# Nanobody substitutions against a type I restriction enzyme R protein N-terminal domain-containing protein

Target, from Desulfobacterales: MADEHHYVFGETEDFLTGEVLTDTHDERYRQKIARILVEEKGYAKEDVRPRLDLMAQAGENRRQLMVDFAVSVDGKTAMIIRYAPGSLITRHRPCIAAARLLEPYQVPFVVVTNGEDAQVLDVKTGKVIAEGLDSIPDKAALEELAGDAAFDPIDDKRREMESRIIYTYEAVGACNCDIC

Starting nanobody (numbered sequentially, as is the target): QVQLVESGGGLVQPGGSLRLSCAASGSTLKVFFSGWYRQAPGKQRELVAHIVDDDFINYADSVKGRFTISRDNAKNTVYLQMNSLKPEDTAVYYCNEFRYDDDDDDDYDEEFEDSWGQGTQVTVSS

Predicted complex (target, then binder):
């Protein structure tokens, strides 16, 4: 159960869309990230899509996962961003999987963030290429990175495996395990 | 090709205990998760317990506090200790391992193996 003081914050307006959202500590971090993208990194609001749903599956078991932001350049999603509190390292593999499943093509870059720190990953290599909130690519940098990137789709068999990987991390449930 | 060999099922009275074992052979890929699913008559297969990346252990709510999963990496074997068994635990129990190798060239193109055992019957009945 969250601290009652979080629930008395009431409501807030989404910076990107104007929608009314529940005002929580996590939502404040997501709004901070959204403002960084638009006000500091040069993205237009229409190029930053929030709260994208992804269905992950293992056999008959299903879990819905939310990608916090998808960032587009030149009409393609080039980067996704996943927020959650705590440690970043355990998020690498499931977020790479999400980047491979979100679009009809592989999204080439992932940012994992807890709102105070961030890591930027290259989906093709699985490697961290930059660290810190300041390292999140600005629009010009992302356009350059995306120009050199492959957006190749993955086949249905590989999509099943990537979905299984996400499902496994989301099914771990009781520990949203950044304490690792 | 991974071969998973399950053992330890059987008939037991309510309140009793069983220990399931699943020995794996035939793969060089790293284990991503090892675990147990079960399927009761007329029901779909459900997760019972698994160990993810050797760090995270997850249990179905219905078995928490009664079942313990463990893995012996030297023997390539995963165990399910089942205590305080109830008639509702009656099912075929399946071992499952998901393996991959994410360490090749500059291309993060994993090889995957999703392997299932043949199942072992656990029956809890007076």

All structures and outcomes here are computed predictions of binding, not measurements.

## Asp101→Lys/Asp114→Asn

With Asp101→Lys/Asp114→Asn, the modelled interface deteriorates, and the starting design remains the current lead. The mutant has no reliable pose. In the binder's CDR3, Asp101 makes no lasting contact, whereas Asp114 lies against target Met161 and forms a salt bridge with target Arg164. Neutral asparagine cannot keep that charge pairing, a plausible cause of the loss.

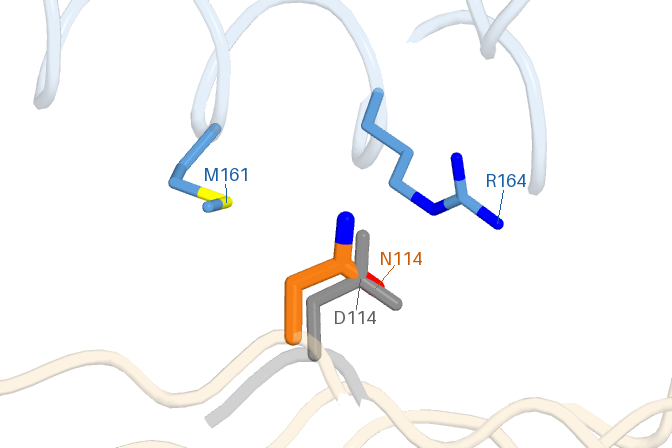
Asp114→Asn beside target Met161 and Arg164, with the old side chain gray, the new one orange and target residues blue. These views use one predicted model apiece and draw its polar contacts as dashes; the text goes by what most predictions agree on, which may be fewer bonds.

## Phe56→Met/Tyr108→Phe

Phe56→Met/Tyr108→Phe leaves predicted affinity about the same and is not retained. In a shifted pose, the flexible methionine in CDR2 keeps the contacts with target Thr90 and Val172 and adds Tyr169. Binder residue 108, previously at the fringe of the interface, now rests on target Arg93, Ile96, Thr125 and Gly126. These additions bring no net benefit.

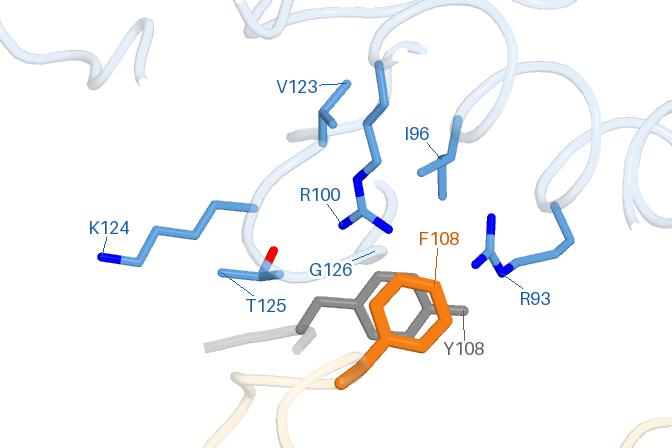
Tyr108→Phe with target Arg93, Ile96, Thr125 and Gly126.

## Asp106→Leu/Tyr108→Asn

The modelled interface is essentially unchanged by Asp106→Leu/Tyr108→Asn, so the starting design stays. The pose moves, and binder residue 106 trades a glancing approach to target Lys124 and Thr125 for packing against Ile154 and Arg158. Binder Asn108 finds no stable partner, suggesting that the tyrosine contributes little at this stage.

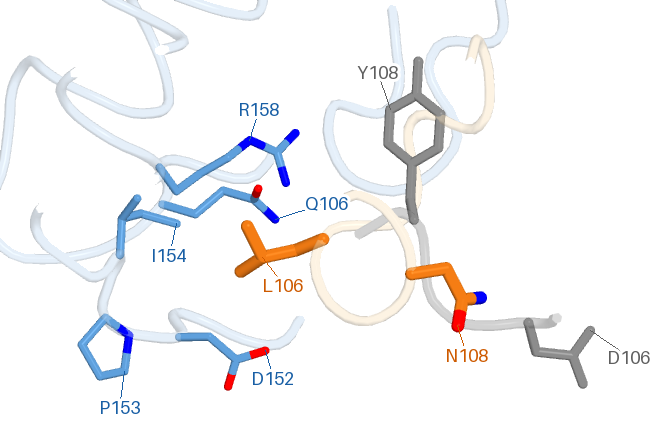
Asp106→Leu/Tyr108→Asn near target Ile154 and Arg158, with the old binder superposed on the new pose.

## Phe98→Tyr/Phe112→Glu

Phe98→Tyr/Phe112→Glu is predicted to destabilize the complex and is dropped. Both CDR3 phenylalanines cover target Met161, with Phe98 also reaching target Ile165 and Phe112 reaching target Arg158. The mutant cannot be placed with confidence, perhaps because a hydroxyl and a carboxylate are costly to bury on this largely nonpolar patch.

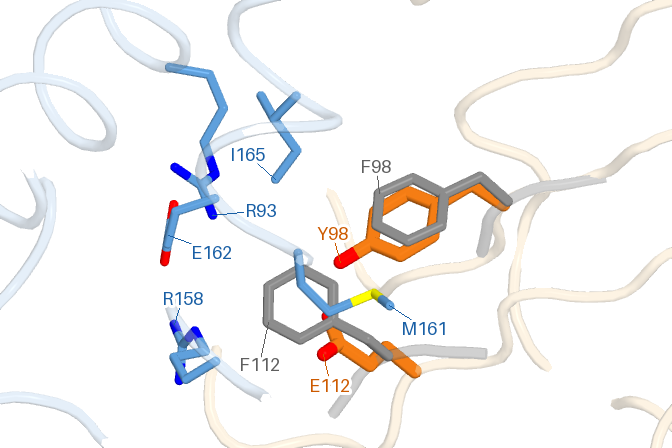
Phe98→Tyr/Phe112→Glu overlaid on the earlier pose, with target Arg158, Met161 and Ile165.

## Asp53→Asn/Phe98→Ile

Predicted affinity increases with Asp53→Asn/Phe98→Ile, and this mutant becomes the current lead. In CDR2, Asn53 hydrogen-bonds to target Tyr169, which the aspartate only brushes. Binder Ile98 covers target Met161 and Ile165 with a smaller aliphatic side chain. As the pose shifts, binder Phe32 gains target Arg93 and binder Phe33 leaves target Arg164. Either substitution could account for the improvement.

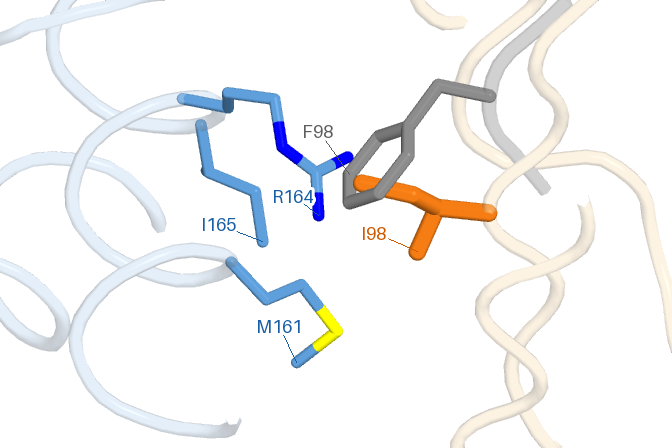
Phe98→Ile with target Met161, Arg164 and Ile165.

## Phe33→Trp/Asp106→Glu/Tyr108→Arg

Under Phe33→Trp/Asp106→Glu/Tyr108→Arg, the modelled interface deteriorates and the current lead stands. The larger ring in CDR1 still meets target Thr168, and binder residue 106 still only grazes target Thr125. The clearest change is that binder Arg108 loses the tyrosine's contact with target Lys124, possibly through repulsion between positive charges.

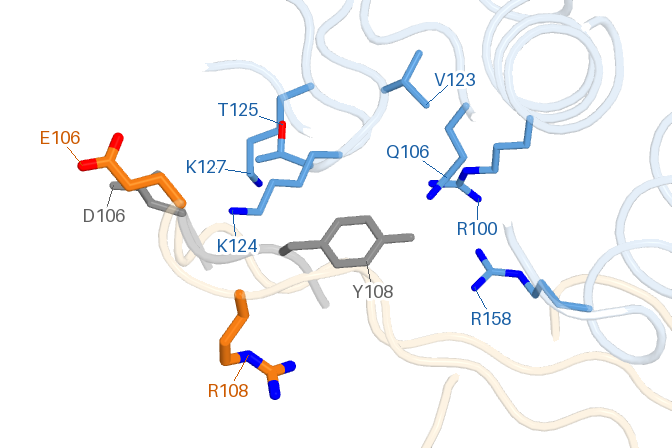
Asp106→Glu/Tyr108→Arg near target Arg100, Lys124 and Thr125.

## Tyr108→Lys/Glu110→Val

Tyr108→Lys/Glu110→Val sharply decreases predicted affinity and is discarded. No dependable pose emerges. Lysine replaces a ring that lies on target Lys124, while valine removes an acid only loosely associated with target Arg158. Both make CDR3 less negative, which probably suits this basic surface poorly.

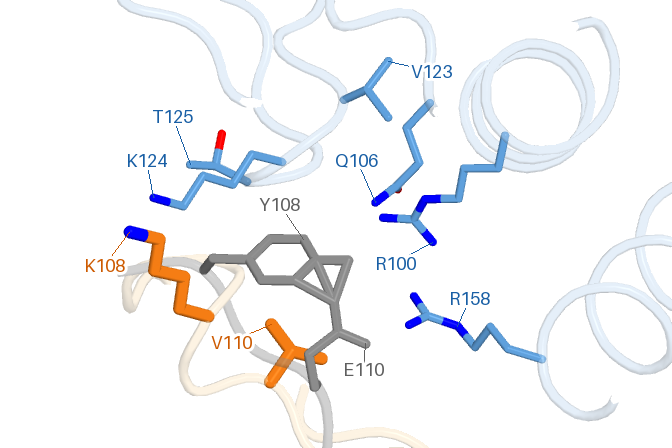
Tyr108→Lys/Glu110→Val overlaid on the earlier pose, with target Arg100, Lys124 and Arg158.

## His50→Arg/Asp106→Asn/Phe112→Val

A large destabilization of the complex is predicted for His50→Arg/Asp106→Asn/Phe112→Val, which is not kept. In the current lead, CDR2 His50 sits against target Thr168, Asp106 is peripheral, and Phe112 spans target Arg93, Arg158 and Met161. Arginine may be too long for the first site and valine too short for the last, although the mutant's uncertain pose cannot confirm either.

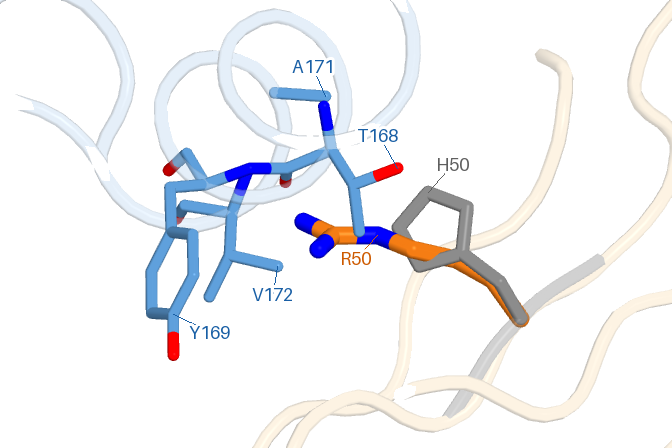
His50→Arg overlaid on the earlier pose, with target Thr168, Tyr169 and Val172.

## Phe32→Trp/Asn53→Gly/Asp106→Tyr

Predicted affinity decreases for Phe32→Trp/Asn53→Gly/Asp106→Tyr, leaving the current lead in place. Tryptophan enlarges a CDR1 ring that contacts target Arg93, Ile165 and Tyr169, and glycine removes the side chain that hydrogen-bonds to that tyrosine. The marginal binder Asp106 also gives up its charge. Without a well-defined pose, these effects cannot be separated.

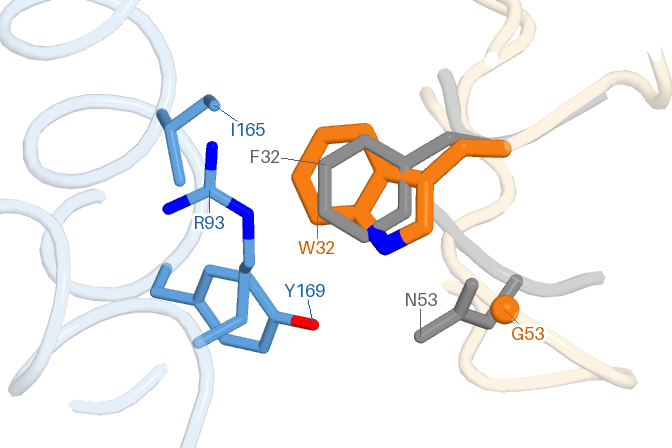
Phe32→Trp/Asn53→Gly with target Arg93, Ile165 and Tyr169.

## Val52→Ile/Glu110→Phe/Asp114→Thr

The modelled interface deteriorates severely with Val52→Ile/Glu110→Phe/Asp114→Thr, and the mutant, which has no settled pose, is set aside. Isoleucine adds bulk where binder Val52 already meets target Thr168 and Tyr169. The other substitutions remove acids, one near target Arg158 and one paired with target Arg164, again suggesting that CDR3 needs negative charge facing these arginines.

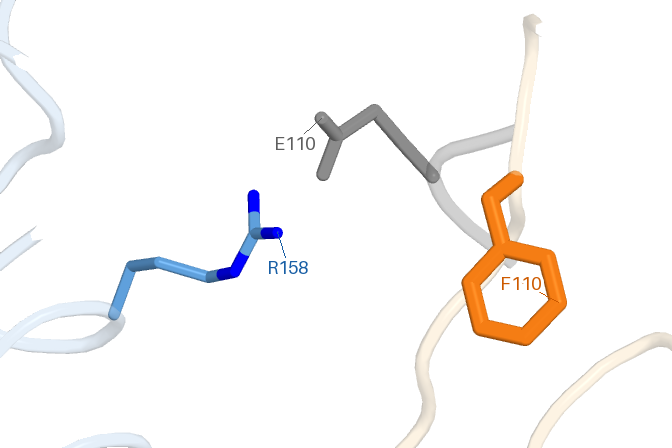
Glu110→Phe overlaid on the earlier pose, beside target Arg158.

## His50→Thr/Ile98→Tyr

His50→Thr/Ile98→Tyr is predicted to destabilize the complex greatly and is not carried forward. Threonine shortens the side chain resting on target Thr168, and tyrosine puts a bulky, hydroxyl-bearing ring over target Met161 and Ile165. As with the earlier Tyr98 mutant, no trustworthy pose results, consistent with that site preferring a compact nonpolar residue.

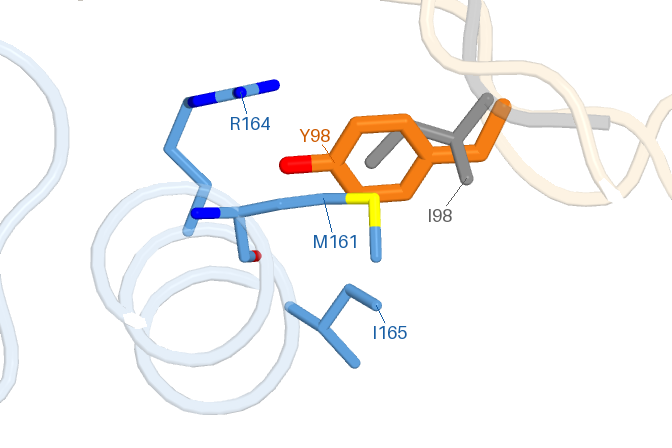
Ile98→Tyr overlaid on the earlier pose, with target Met161, Arg164 and Ile165.

## Phe32→Arg/Phe56→Val/Phe112→Tyr

With Phe32→Arg/Phe56→Val/Phe112→Tyr, predicted affinity increases greatly, making this the current lead. Each substituted position actually touches less of the target: Arg32 has no lasting contact, Val56 keeps only target Val172, and Tyr112 keeps target Arg158 and Met161. However, binder Phe33 takes over target Ile165 and Tyr169, formerly covered by Phe32, and binder Asp107 reaches target Lys124. Removing bulk may let the neighbours fit better, but no single substitution can be credited.

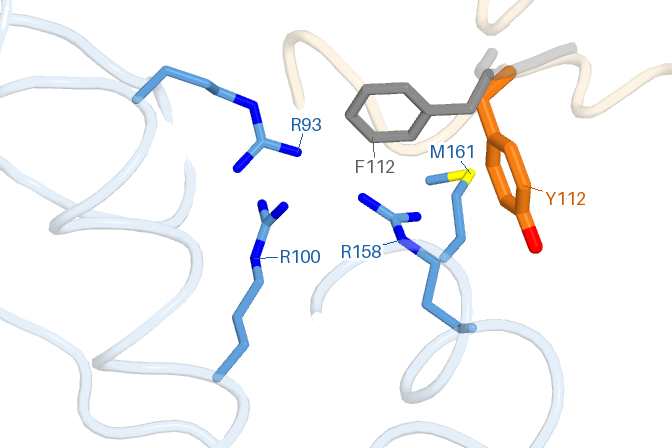
Phe112→Tyr with target Arg93, Arg158 and Met161.

## Val52→Ala/Tyr108→Leu

The modelled interface improves with Val52→Ala/Tyr108→Leu, and the mutant takes over as the current lead. Binder Leu108 gives up the tyrosine's hydrogen bond to target Arg93, but preserves packing on Ile96, Thr125 and Gly126 and a main-chain hydrogen bond with Lys124. Binder Ala52 largely withdraws from target Tyr169.

Elsewhere, binder Phe33, Leu47 and His50 gain contacts with target Thr168, Asn61 and Arg164, respectively. Binder Glu46 leaves target Glu60, and His50 loses its bond to the target Thr168 backbone. The smaller side chains may allow closer seating.

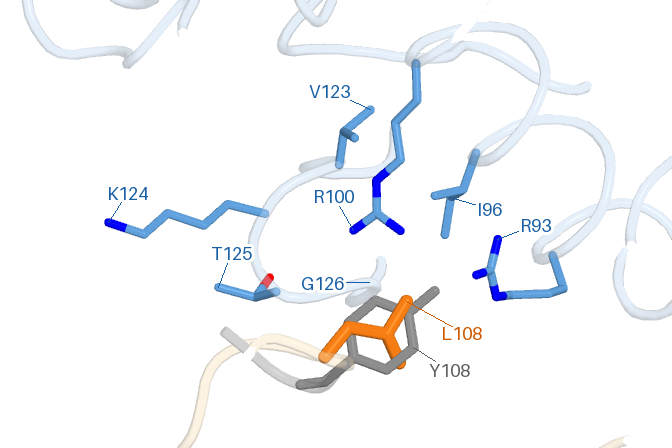
Tyr108→Leu with target Arg93, Ile96, Lys124, Thr125 and Gly126.

## Tyr100→Phe/Asp114→Thr

Predicted affinity falls steeply with Tyr100→Phe/Asp114→Thr, so the current lead is kept. Phenylalanine lacks the hydroxyl with which binder Tyr100 can hydrogen-bond to target Arg93, and threonine cannot form the salt bridge to target Arg164. The mutant's placement is unresolved, but losing these polar anchors likely outweighs any relief of repulsion between binder Asp114 and target Glu160.

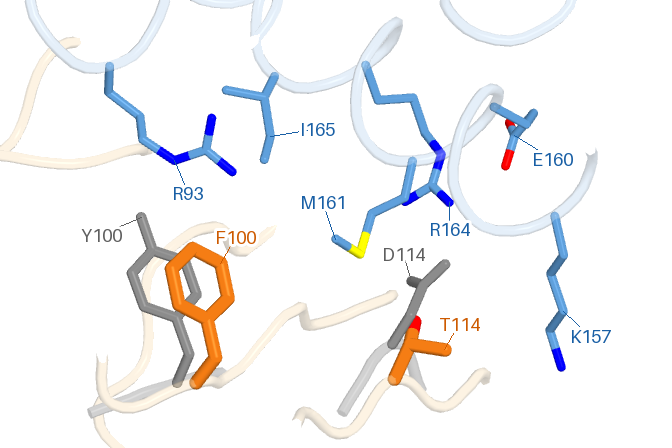
Tyr100→Phe/Asp114→Thr overlaid on the earlier pose, with target Arg93, Glu160 and Arg164.

## Ile98→Phe/Tyr112→Phe

Restoring the original residues through Ile98→Phe/Tyr112→Phe is predicted to destabilize the complex strongly, and the reversion is not adopted. Both rings keep the existing contacts, with Phe98 adding target Arg164 and Phe112 adding target Lys157. Yet binder Phe33 loses target Thr168, and framework Tyr37 loses target Ala58 and Arg164. Extra bulk at position 98 may displace these neighbours, though the missing hydroxyl at 112 could also matter.

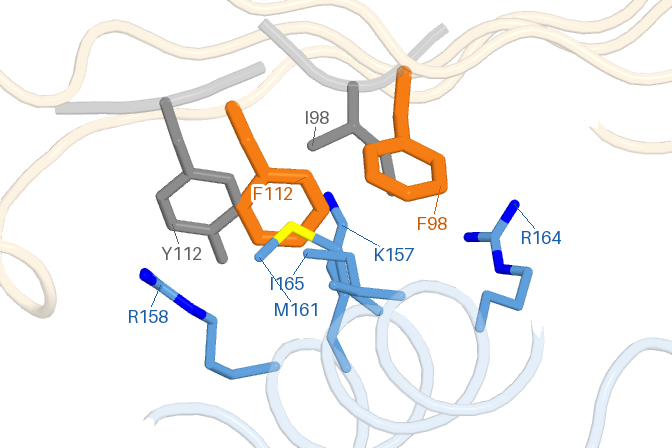
Ile98→Phe/Tyr112→Phe with target Lys157, Met161, Arg164 and Ile165.

## Phe33→Leu/Ile57→Arg/Asp107→Glu

Phe33→Leu/Ile57→Arg/Asp107→Glu decreases predicted affinity and is left behind. Binder Glu107 gains a salt bridge with target Lys124, and binder residue 57 stays out of contact. Leu33, however, no longer reaches target Tyr169, and binder Asp54 and Asn58 lose hydrogen bonds to target Tyr169 and the Tyr167 backbone. The new ion pair apparently cannot offset the looser fit along this helix.

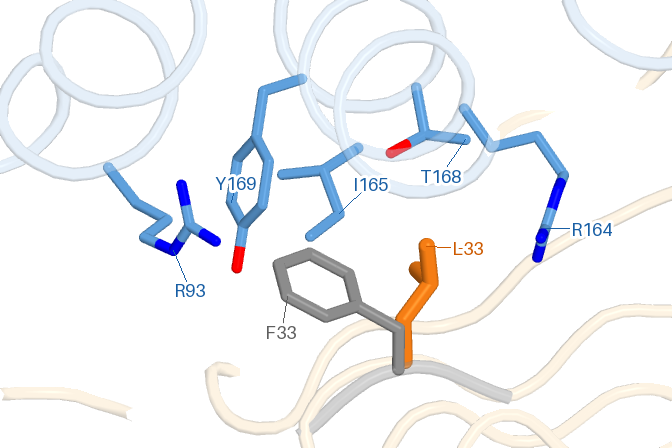
Phe33→Leu with target Ile165, Thr168 and Tyr169.

## Phe33→Asp/Asn58→Tyr/Asp105→Tyr

The modelled interface deteriorates markedly with Phe33→Asp/Asn58→Tyr/Asp105→Tyr, and the current lead holds. Binder Asp33 only skims target Ile165, abandoning the ring's nonpolar packing. Binder Tyr58 hydrogen-bonds to target Tyr167, but no longer through the target's backbone, and loses Thr168. In the shifted pose, binder Tyr105 and Asp106 engage target Arg93, while framework Tyr37 and Leu47 lose contacts. Burying the helix seems to matter more than these CDR3 gains.

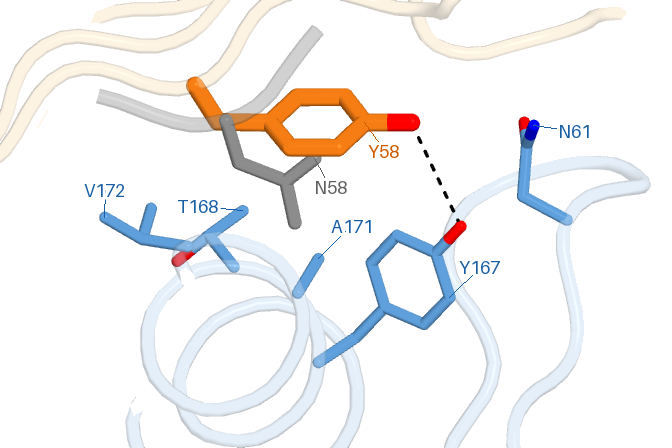
Asn58→Tyr with target Tyr167, Thr168 and Ala171.

## His50→Trp/Asn58→Met

His50→Trp/Asn58→Met is predicted to destabilize the complex and is not retained. Binder Trp50 still hydrogen-bonds to target Thr168 but loses Arg164. Binder Met58 extends to target Val172 while forfeiting the hydrogen bond to the target Tyr167 backbone. Binder Phe33, Tyr37 and Leu47 also shed contacts, suggesting that the larger side chains hold this face away from the target.

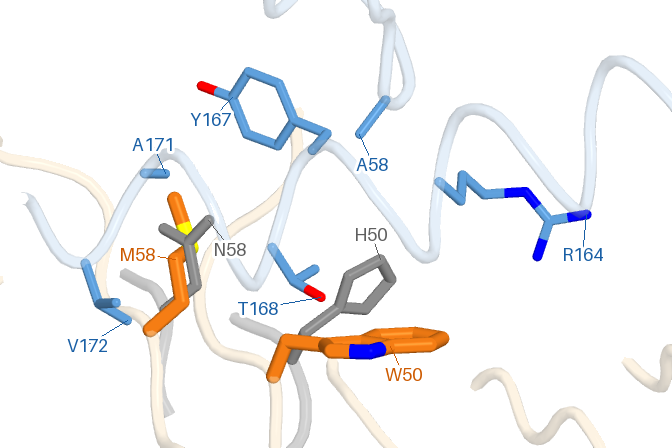
His50→Trp/Asn58→Met with target Arg164, Tyr167, Thr168 and Val172.

## The resulting design and what the target favors

The best design carries Phe32→Arg/Val52→Ala/Asp53→Asn/Phe56→Val/Phe98→Ile/Tyr108→Leu/Phe112→Tyr. Its interface is modelled with confidence, and its predicted affinity is far above that of the starting nanobody.

Final sequence: QVQLVESGGGLVQPGGSLRLSCAASGSTLKVRFSGWYRQAPGKQRELVAHIANDDVINYADSVKGRFTISRDNAKNTVYLQMNSLKPEDTAVYYCNEIRYDDDDDDDLDEEYEDSWGQGTQVTVSS

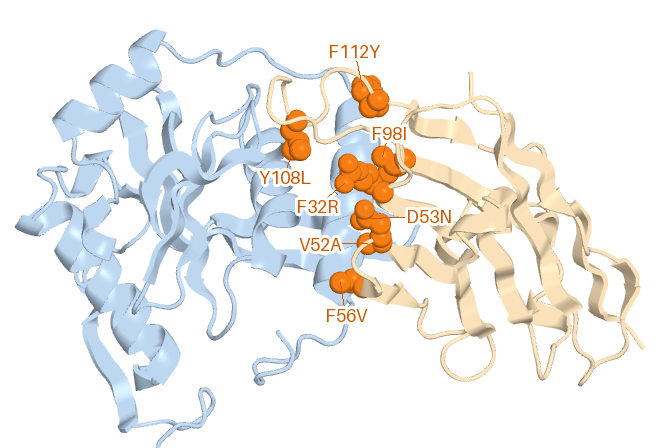
The whole final complex, with the target pale blue, the binder pale orange and side chains that differ from the start as orange spheres.

The predictions favor close, uncrowded packing along the target helix bearing Met161, Ile165, Thr168 and Tyr169. On the binder, this means a phenylalanine at 33, a compact hydrophobe such as isoleucine at 98 and a tyrosine at 112, with small residues at 52 and 56. Binder His50 and Asn58 supply modestly sized hydrogen-bonding groups for target Thr168 and the Tyr167 backbone, while framework Tyr37 and Leu47 add packing around target Ala58.

The target's basic residues are best met by acids and hydrogen-bond partners. Binder Asp114 pairs with target Arg164, Tyr100 bonds to target Arg93, and Asp109, never itself substituted, bridges target Arg93, Arg100 and Arg158. An uncharged leucine at binder position 108 suits the patch formed by target Ile96, Thr125 and Gly126.

The predictions disfavor positive charge at binder position 108, loss of the acids at 110 or 114, aromatic bulk at 98, and replacement of Phe33, His50 or Asn58. Because every mutant combines substitutions, these preferences are inferred from recurring patterns rather than established for single residues.